A glutamate sat in the middle of the site, a charged side chain among largely hydrophobic neighbours. It belonged to the target, a DUF4376 domain-containing protein from Rhodobacterales.

Target sequence: MPDGTTLPTDQATRVSLTGAVNSLANGMMTAPVAWKFPGGWADLTQAQIEAAAAAVVTHVQACFSAERAVQTQVEALPDPTGFDLQTAFTTALNASQ

Starting 88-residue minibinder: QNFFKFDPDAEIEPEISLQVKLFSKSNGSSSESVYKKYSEQIERFIEKYGDDISEEEVFEILEERLPDNKELLEIIKSIFRDVFKKYQ

In silico complex, binder last:
């Protein structure tokens, strides 16, 4: 991965990375793999694809864990007035990383 | 540790789902005061994510989360619609 590259985290990217990991592991695909990023193309090694897939999956799991943590906070509130949802979510997300 | 930068796509649906949960908890009977209280949070959401999700995409997620509460759905949609206007 070029340094400073932003990884997309949409569902299509998650499926494509996971599929590439499996295809490389099975010998159905060989590195280097041409990968289309929003900013252009890069040739990725198997190690780069595996690292990107792991990073995206870990981040997505962190987002769902943060959602669950904040949902629990919201459910426990006696009065939801004034609850700063975005700060709570960002805090929970940062704590898991 | 992860040193990758991520786009916000994985955060967006969780935050919309949480807004629905929060708004639903405060609103067994909707009022103008509930509208005012939550429009500010939706403004902050659009400030952060408005370049990464369209009004139509937000509405699709809302419809998935509120299939059986059309009244609440329309209230939340109207808030999002008003806030999106401010940013375009």
């Amino acid at each position: 991965m070029p340094d400073g590259t932003t990884l997309p985290t949409d569902q299509a990217t998650r499926v494509s990375l996971t599929g590439a990991v499996n295809s490389l592991a099975n010998g159905m695909m060989t590195a280097p793999v041409a990968w289309k990023f929003p900013g252009g193309w890069a040739d990725l090694t198997q190690a780069q694809i595996e690292a990107a897939a792991a990073a995206v999956v870990t981040h997505v799991q962190a987002c769902f864990s943060a959602e669950r943590a904040v949902q629990t906070q919201v459910e426990a509130l006696p009065d939801p007035t004034g609850f700063d949802l975005q700060t709570a979510f960002t805090t929970a997300l940062n704590a898991s990383q | 540790q992860n040193f990758f930068k991520f786009d916000p796509d994985a955060e967006i649906e969780p935050e919309i789902s949480l807004q629905v949960k929060l708004f639903s908890k405060s609103n067994g009977s909707s009022s103008e005061s509930v509208y005012k209280k939550y429009s500010e949070q939706i403004e902050r959401f659009i400030e952060k994510y408005g370049d990464d999700i369209s009004e139509e995409e937000v509405f699709e997620i809302l419809e998935e989360r509120l299939p059986d509460n059309k009244e609440l759905l329309e209230i939340i949609k109207s808030i999002f619609r008003d806030v999106f206007k401010k940013y375009q």

All structures and binding changes here were computed predictions, not measurements. The binder's opening loop paired with a target loop, backbone to backbone. Helix 1 lay across the target's helices and that glutamate, E67, while helix 2 met the loop around target F83.

## Trial 1: D7Q/K37L

Binder D7, in the loop, hydrogen-bonded to target L7 and T9 near the like-charged D10; K37, in helix 2, grazed target T81. Predicted binding strength seemed level with the start, which remained the current lead. Q7 removed the charge pairing but lost some bonds to target T9, possibly an even trade. L37 rested on target T81.

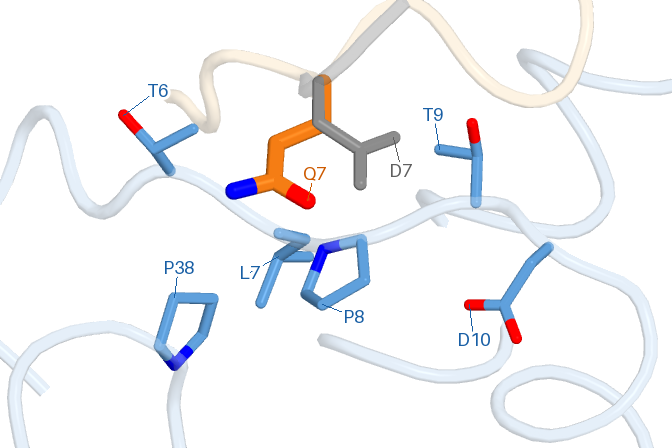
D7Q near target T9 and D10, with the old side chain gray, the new one orange and target residues blue. Throughout, dashed lines are the polar contacts of just the one model drawn; only those that persist from model to model count as bonds in the text.

## Trial 2: F4L/D9E/K37F

The binder's loop residue F4 lay against target M1, L7, A51 and A55; D9 in helix 1 touched target D10, and K37 grazed target T81. Together, the substitutions decreased predicted affinity. E9 stayed beside target D10 and F37 gained contacts, but L4 had no steady partner, suggesting leucine was too small for this patch.

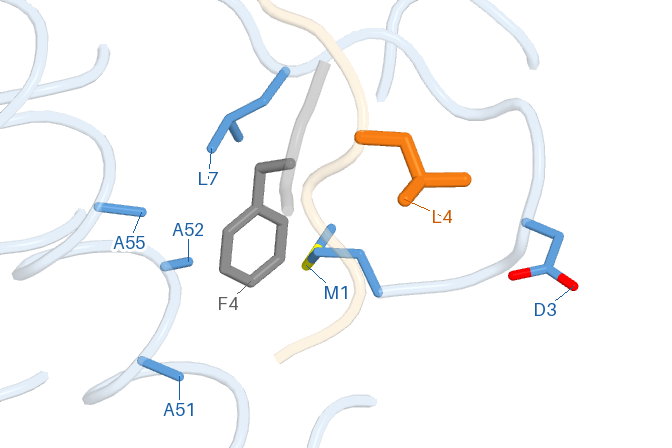
F4L among target M1, L7, A51 and A55.

## Trial 3: K5S/F6L/K48Y

In the binder's loop, K5 paired with target L7's backbone, and F6 nestled among target L7, T9, A55, V56 and H59. K48 in helix 2 brushed target Q86 and T90. The substitutions appeared to impair predicted binding severely. The binder could not be placed reliably, so no contacts explained the loss.

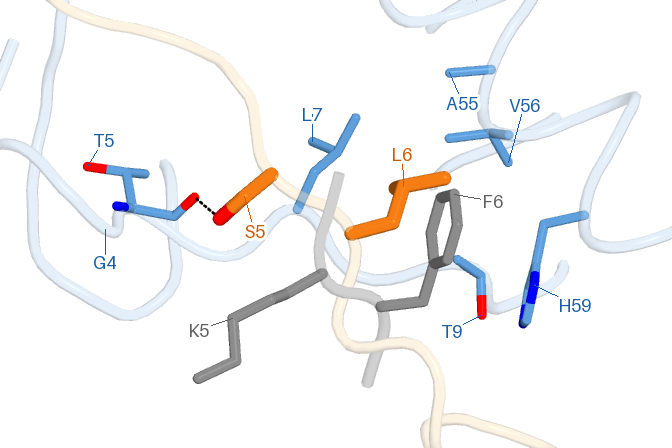
F6L and K5S near target L7, A55 and H59.

## Trial 4: P14S/K25R

In helix 1, P14 touched target E67 and F89, while K25 bonded to the backbone of target E75 and L77. Modeling suggested that the binder gained affinity, and this became the current lead.

S14 added a hydrogen bond to target E67, R25 bonded to the backbone of target V74, L77 and P78, and binder E15 reached target Q86. Serine offers a hydrogen-bond donor that proline lacks, and arginine can span several carbonyls, so either may have helped.

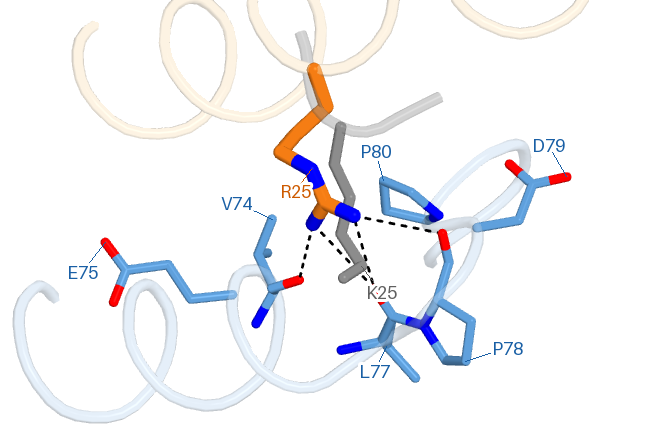
K25R beside target V74, L77 and P78.

## Trial 5: S14E/L18Y/L22Y

Along helix 1, S14 bonded to target E67, L18 covered a patch including target V70, L85 and F89, and L22 touched target V74, P80 and L85. The computed verdict was strongly detrimental. E14 put negative charge beside target E67, and both tyrosines traded some packing for bonds to the target backbone. Repulsion, bulk or both were plausible causes.

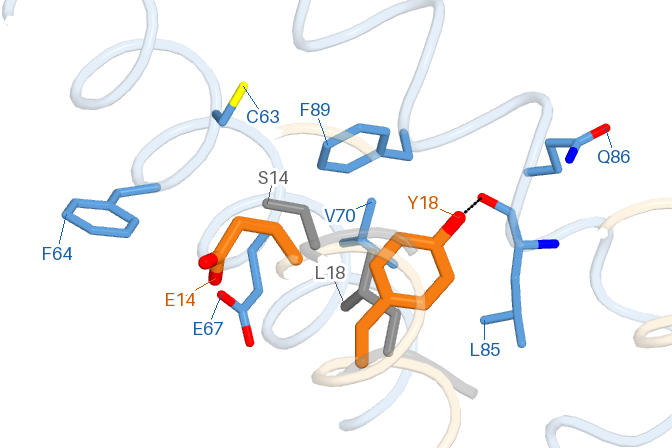
L18Y and S14E near target E67, L85 and F89.

## Trial 6: F6Y/S14P/Q19F

Binder F6 occupied its pocket, S14 bonded to target E67, and Q19 in helix 1 skimmed target L85. Predicted binding strength seemed far lower than for the current lead. F19 leaned on target L85, but Y6 kept only target A55 and H59, and P14 gave up serine's bond. The pocket may have had no room for a hydroxyl.

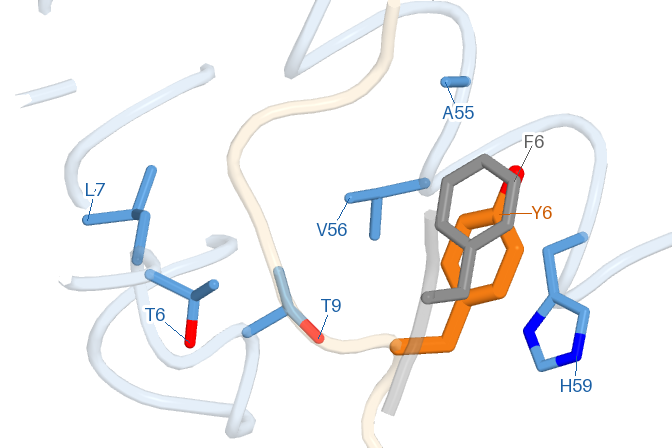
F6Y near target A55, V56 and H59.

## Trial 7: F6I/Q41S/Y49V

Besides the pocket residue F6, this changed helix 2's Q41, bonded to target F83's backbone, and Y49, which grazed target Q86. The combination sharply decreased predicted affinity. I6 reached only target L7 and H59, S41 lost the bond, and V49 had no steady contact. The smaller side chains probably fell short of their partners.

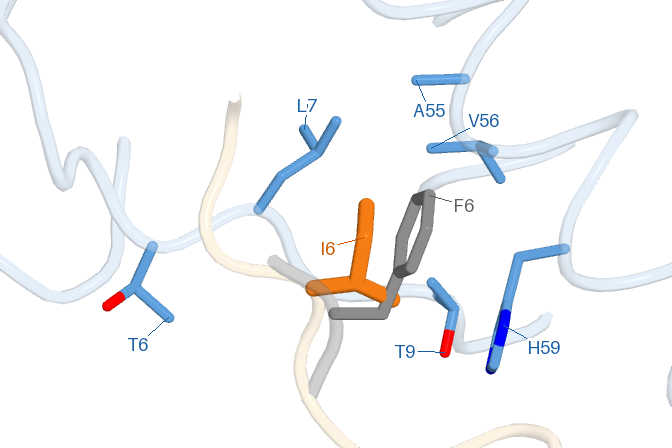
F6I near target L7, A55 and H59.

## Trial 8: K5F/L22Q/K37R

Binder K5 paired with the backbone of target T5 and L7, L22 touched target V74, P80 and L85, and K37 brushed target T81 and G82. The substitutions appeared to leave predicted binding unchanged and were not kept. F5 preserved the pairing, which likely needed no particular side chain. Q22 bonded to the backbone of target P80 and F83, and R37 met target T81.

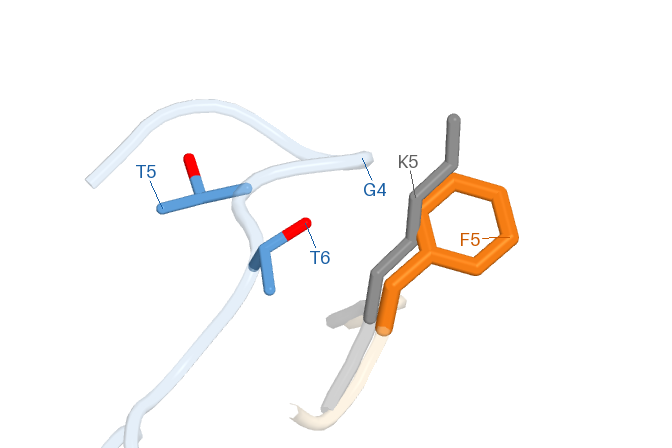
K5F beside target G4, T5 and T6.

## Trial 9: F6Q/Q41M/R44Y

Binder F6 filled its pocket, Q41 bonded to target F83, and helix 2's R44 formed a salt bridge with target D84. Modeling suggested a large loss of affinity. The binder shifted: Q6 touched target H59 and bonded to target Q97, while M41 and Y44 met only target Q86. Both ends of the interface had probably loosened.

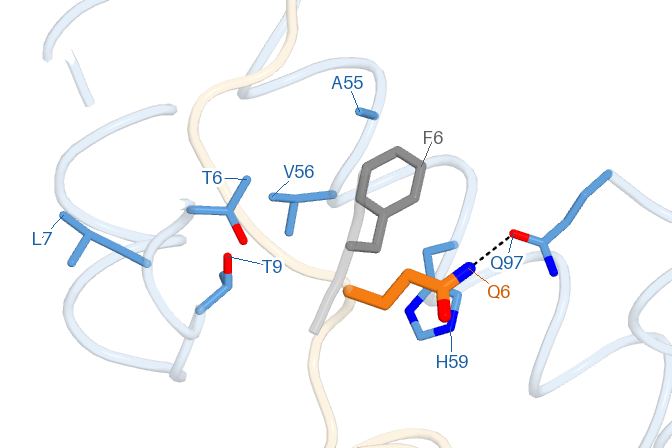
F6Q with target L7, H59 and Q97.

## Trial 10: D7T/E15D

Binder D7 bonded to target L7 and T9; E15 in helix 1 bonded to target Q86 and touched target F89. The computed effect was inconsequential, and the current lead stood. T7 kept the backbone bonds, while the shorter D15 lost its hold, suggesting that the bond to target Q86 was dispensable.

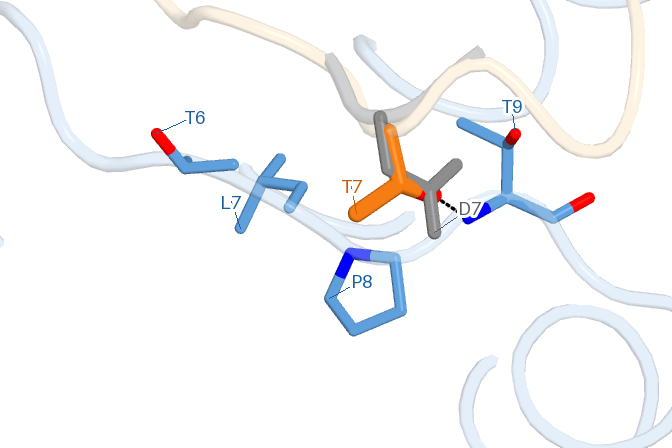
D7T beside target L7, P8 and T9.

## Trial 11: K5P/E11T/E13G

Binder K5 paired with the target loop. In helix 1, E11 lay on target F89 and L93, and E13 grazed target R14. Predicted binding strength seemed far below the current lead's. P5 lost the pairing, T11 kept only target F89, and G13 had no steady partner. Proline's missing amide hydrogen was a likely cause, though glycine may also have weakened the helix.

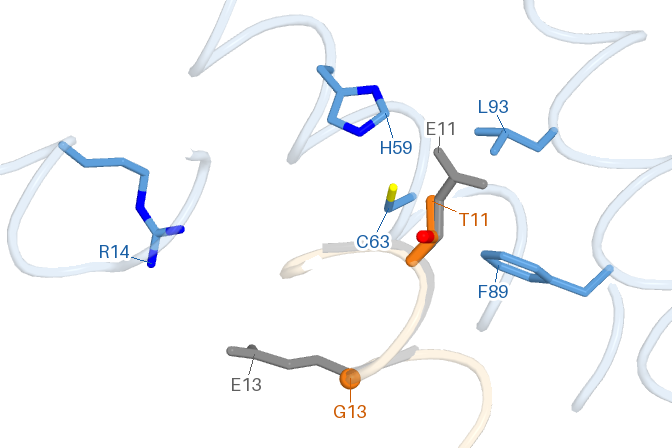
E11T and E13G near target R14, F89 and L93.

## Trial 12: F6I/Q41F

Binder F6 sat in its pocket, and Q41 bonded to target F83. Replacing both decreased predicted affinity. I6 again reached only target L7 and H59, and F41, whose ring cannot make that bond, lay on target Q86. Either loss could have mattered.

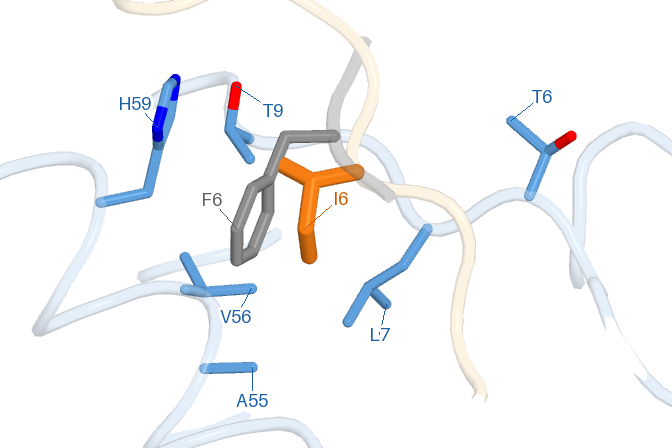
F6I beside target L7, V56 and H59.

## Trial 13: F4L/E11R/V34P

Binder F4 covered the patch around target A55, E11 touched target F89 and L93, and V34 in helix 2 brushed target T81. The trio appeared to impair predicted binding greatly. R11 added target H59, but L4 scarcely reached its patch, P34 had no steady contact, and binder K5 lost some pairing. A looser loop or a proline-distorted helix could explain it.

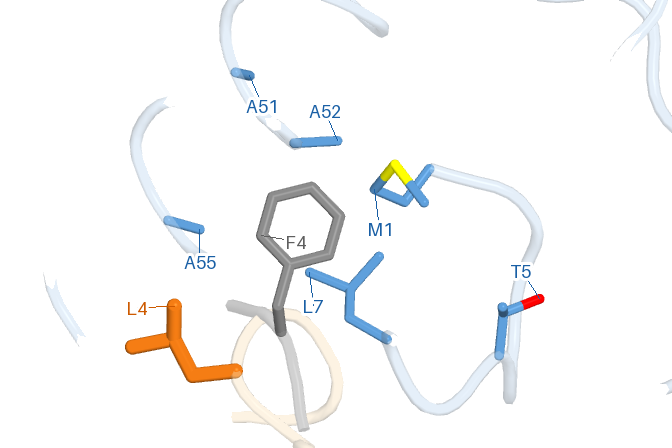
F4L near target M1, A52 and A55.

## Trial 14: D7L/D9E/Y38I

Binder D7 bonded to target T9, and both D7 and D9 sat near target D10; Y38 in helix 2 had no steady contact. Modeling suggested a gain in affinity, making this the current lead.

Binder L7 kept its backbone bonds and lay against target T6 and P8, E9 took up hydrogen bonds to target T9, and I38 stayed off the interface. Removing one negative charge while keeping that threonine bonded may have helped, though no substitution was tested alone.

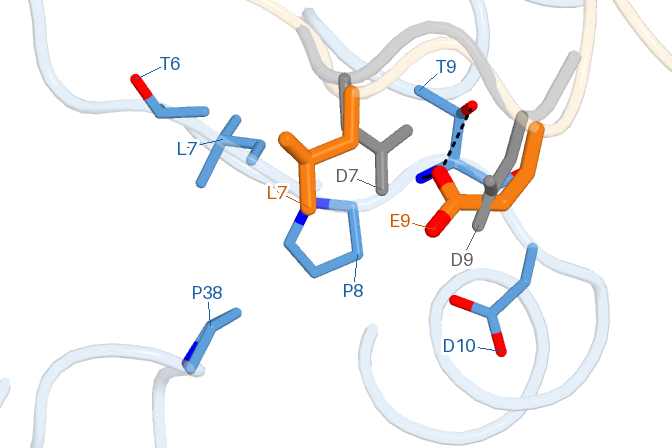
D7L and D9E beside target T6, P8, T9 and D10.

## Trial 15: L7A/S14N/V34Q

Binder L7 touched target T6 and P8, S14 bonded to target E67, and V34 now rested on target T81. The computed verdict was neutral, so nothing was kept. A7 lost packing but retained its backbone bonds, N14 still bonded to target E67, and Q34 bonded to target T81. Leucine's bulk therefore seemed optional.

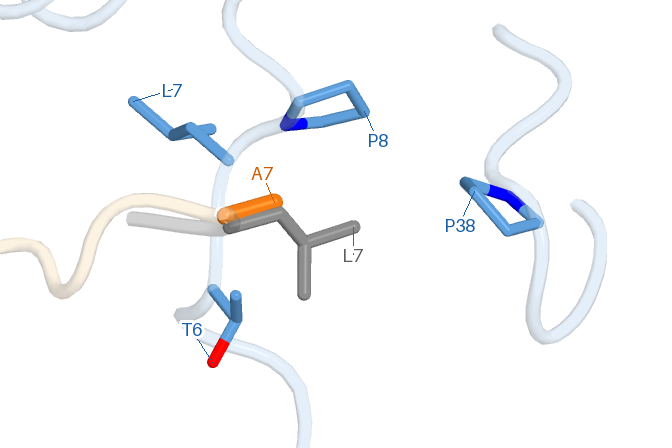
Binder L7A near target T6 and P8.

## Trial 16: R25K/Q41N/R44K

Binder R25 bonded to the backbone around target L77, Q41 to that of target F83 and L85, and R44 paired with target D84. Predicted binding strength seemed level with the current lead, which stayed. K25 and N41 still bonded to the target backbone and K44 kept the salt bridge, so similar chemistry apparently sufficed.

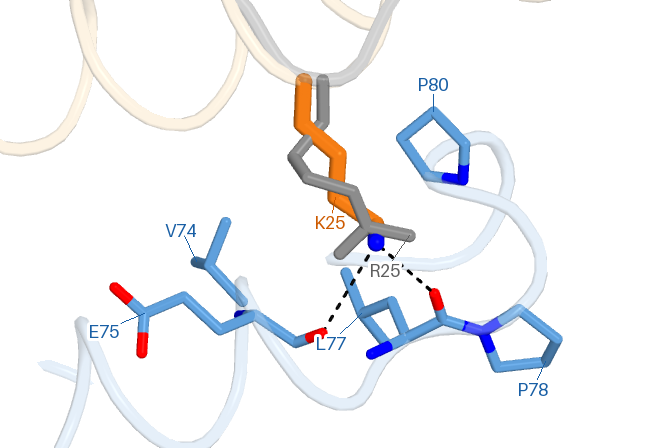
R25K beside target V74, E75 and L77.

## Trial 17: P8T/Q41F

The binder's loop residue P8 grazed target T9, while Q41 bonded to target F83 and L85. The pair greatly decreased predicted affinity. T8 remained peripheral, and F41 lost both bonds. That loss was the likelier cause, although removing proline may have slackened the loop.

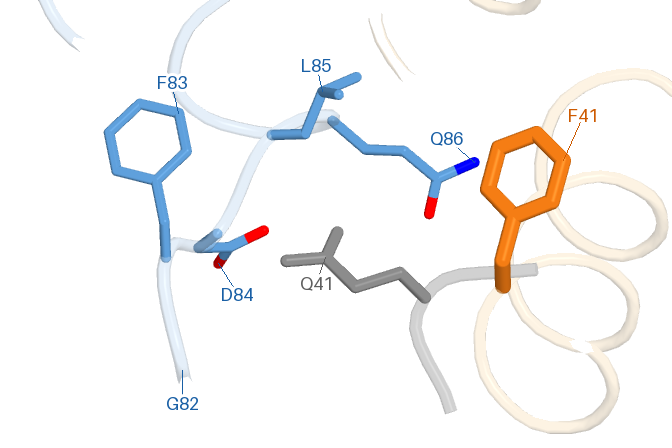
Q41F near target F83, L85 and Q86.

## Trial 18: N2D/Q41R

The binder's loop residue N2 skimmed target M1 and D3, and Q41 held the backbone of target F83 and L85. The substitutions appeared to have no effect on predicted binding and were dropped. D2 had no steady contact, while R41 bonded to the backbone of target T81 and F83, suggesting another donor could stand in for glutamine.

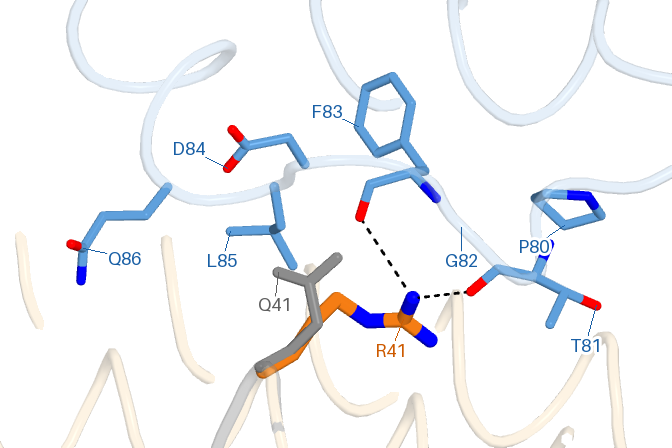
Q41R near target T81, F83 and L85.

## What the predictions favored

The best design carried D7L/D9E/P14S/K25R/Y38I. It had a confidently modelled interface and was predicted to bind better than the start.

Final sequence: QNFFKFLPEAEIESEISLQVKLFSRSNGSSSESVYKKISEQIERFIEKYGDDISEEEVFEILEERLPDNKELLEIIKSIFRDVFKKYQ

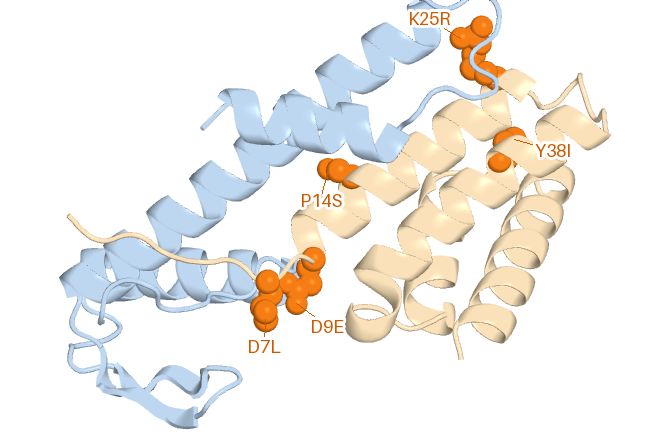
The final complex, with the target pale blue, the binder pale orange and the changed side chains as orange spheres.

Because substitutions came in groups, preferences at single positions remained inferences. In the binder's loop, the predictions favored phenylalanines at 4 and 6, intact backbone pairing at 5 and 7, and an uncharged residue at 7 combined with glutamate at 9.

Along the binder's helices, they favored a small neutral donor at 14 facing target E67, leucine at 18, and arginine or lysine at 25 and 44. Position 41 suited side chains able to bond to the target backbone: glutamine, asparagine or arginine.

The predictions disfavored combinations that replaced either loop phenylalanine, put proline at 5 or 34, brought an acid to 14 alongside tyrosines at 18 and 22, or left position 41 too short or too nonpolar to make its hydrogen bonds.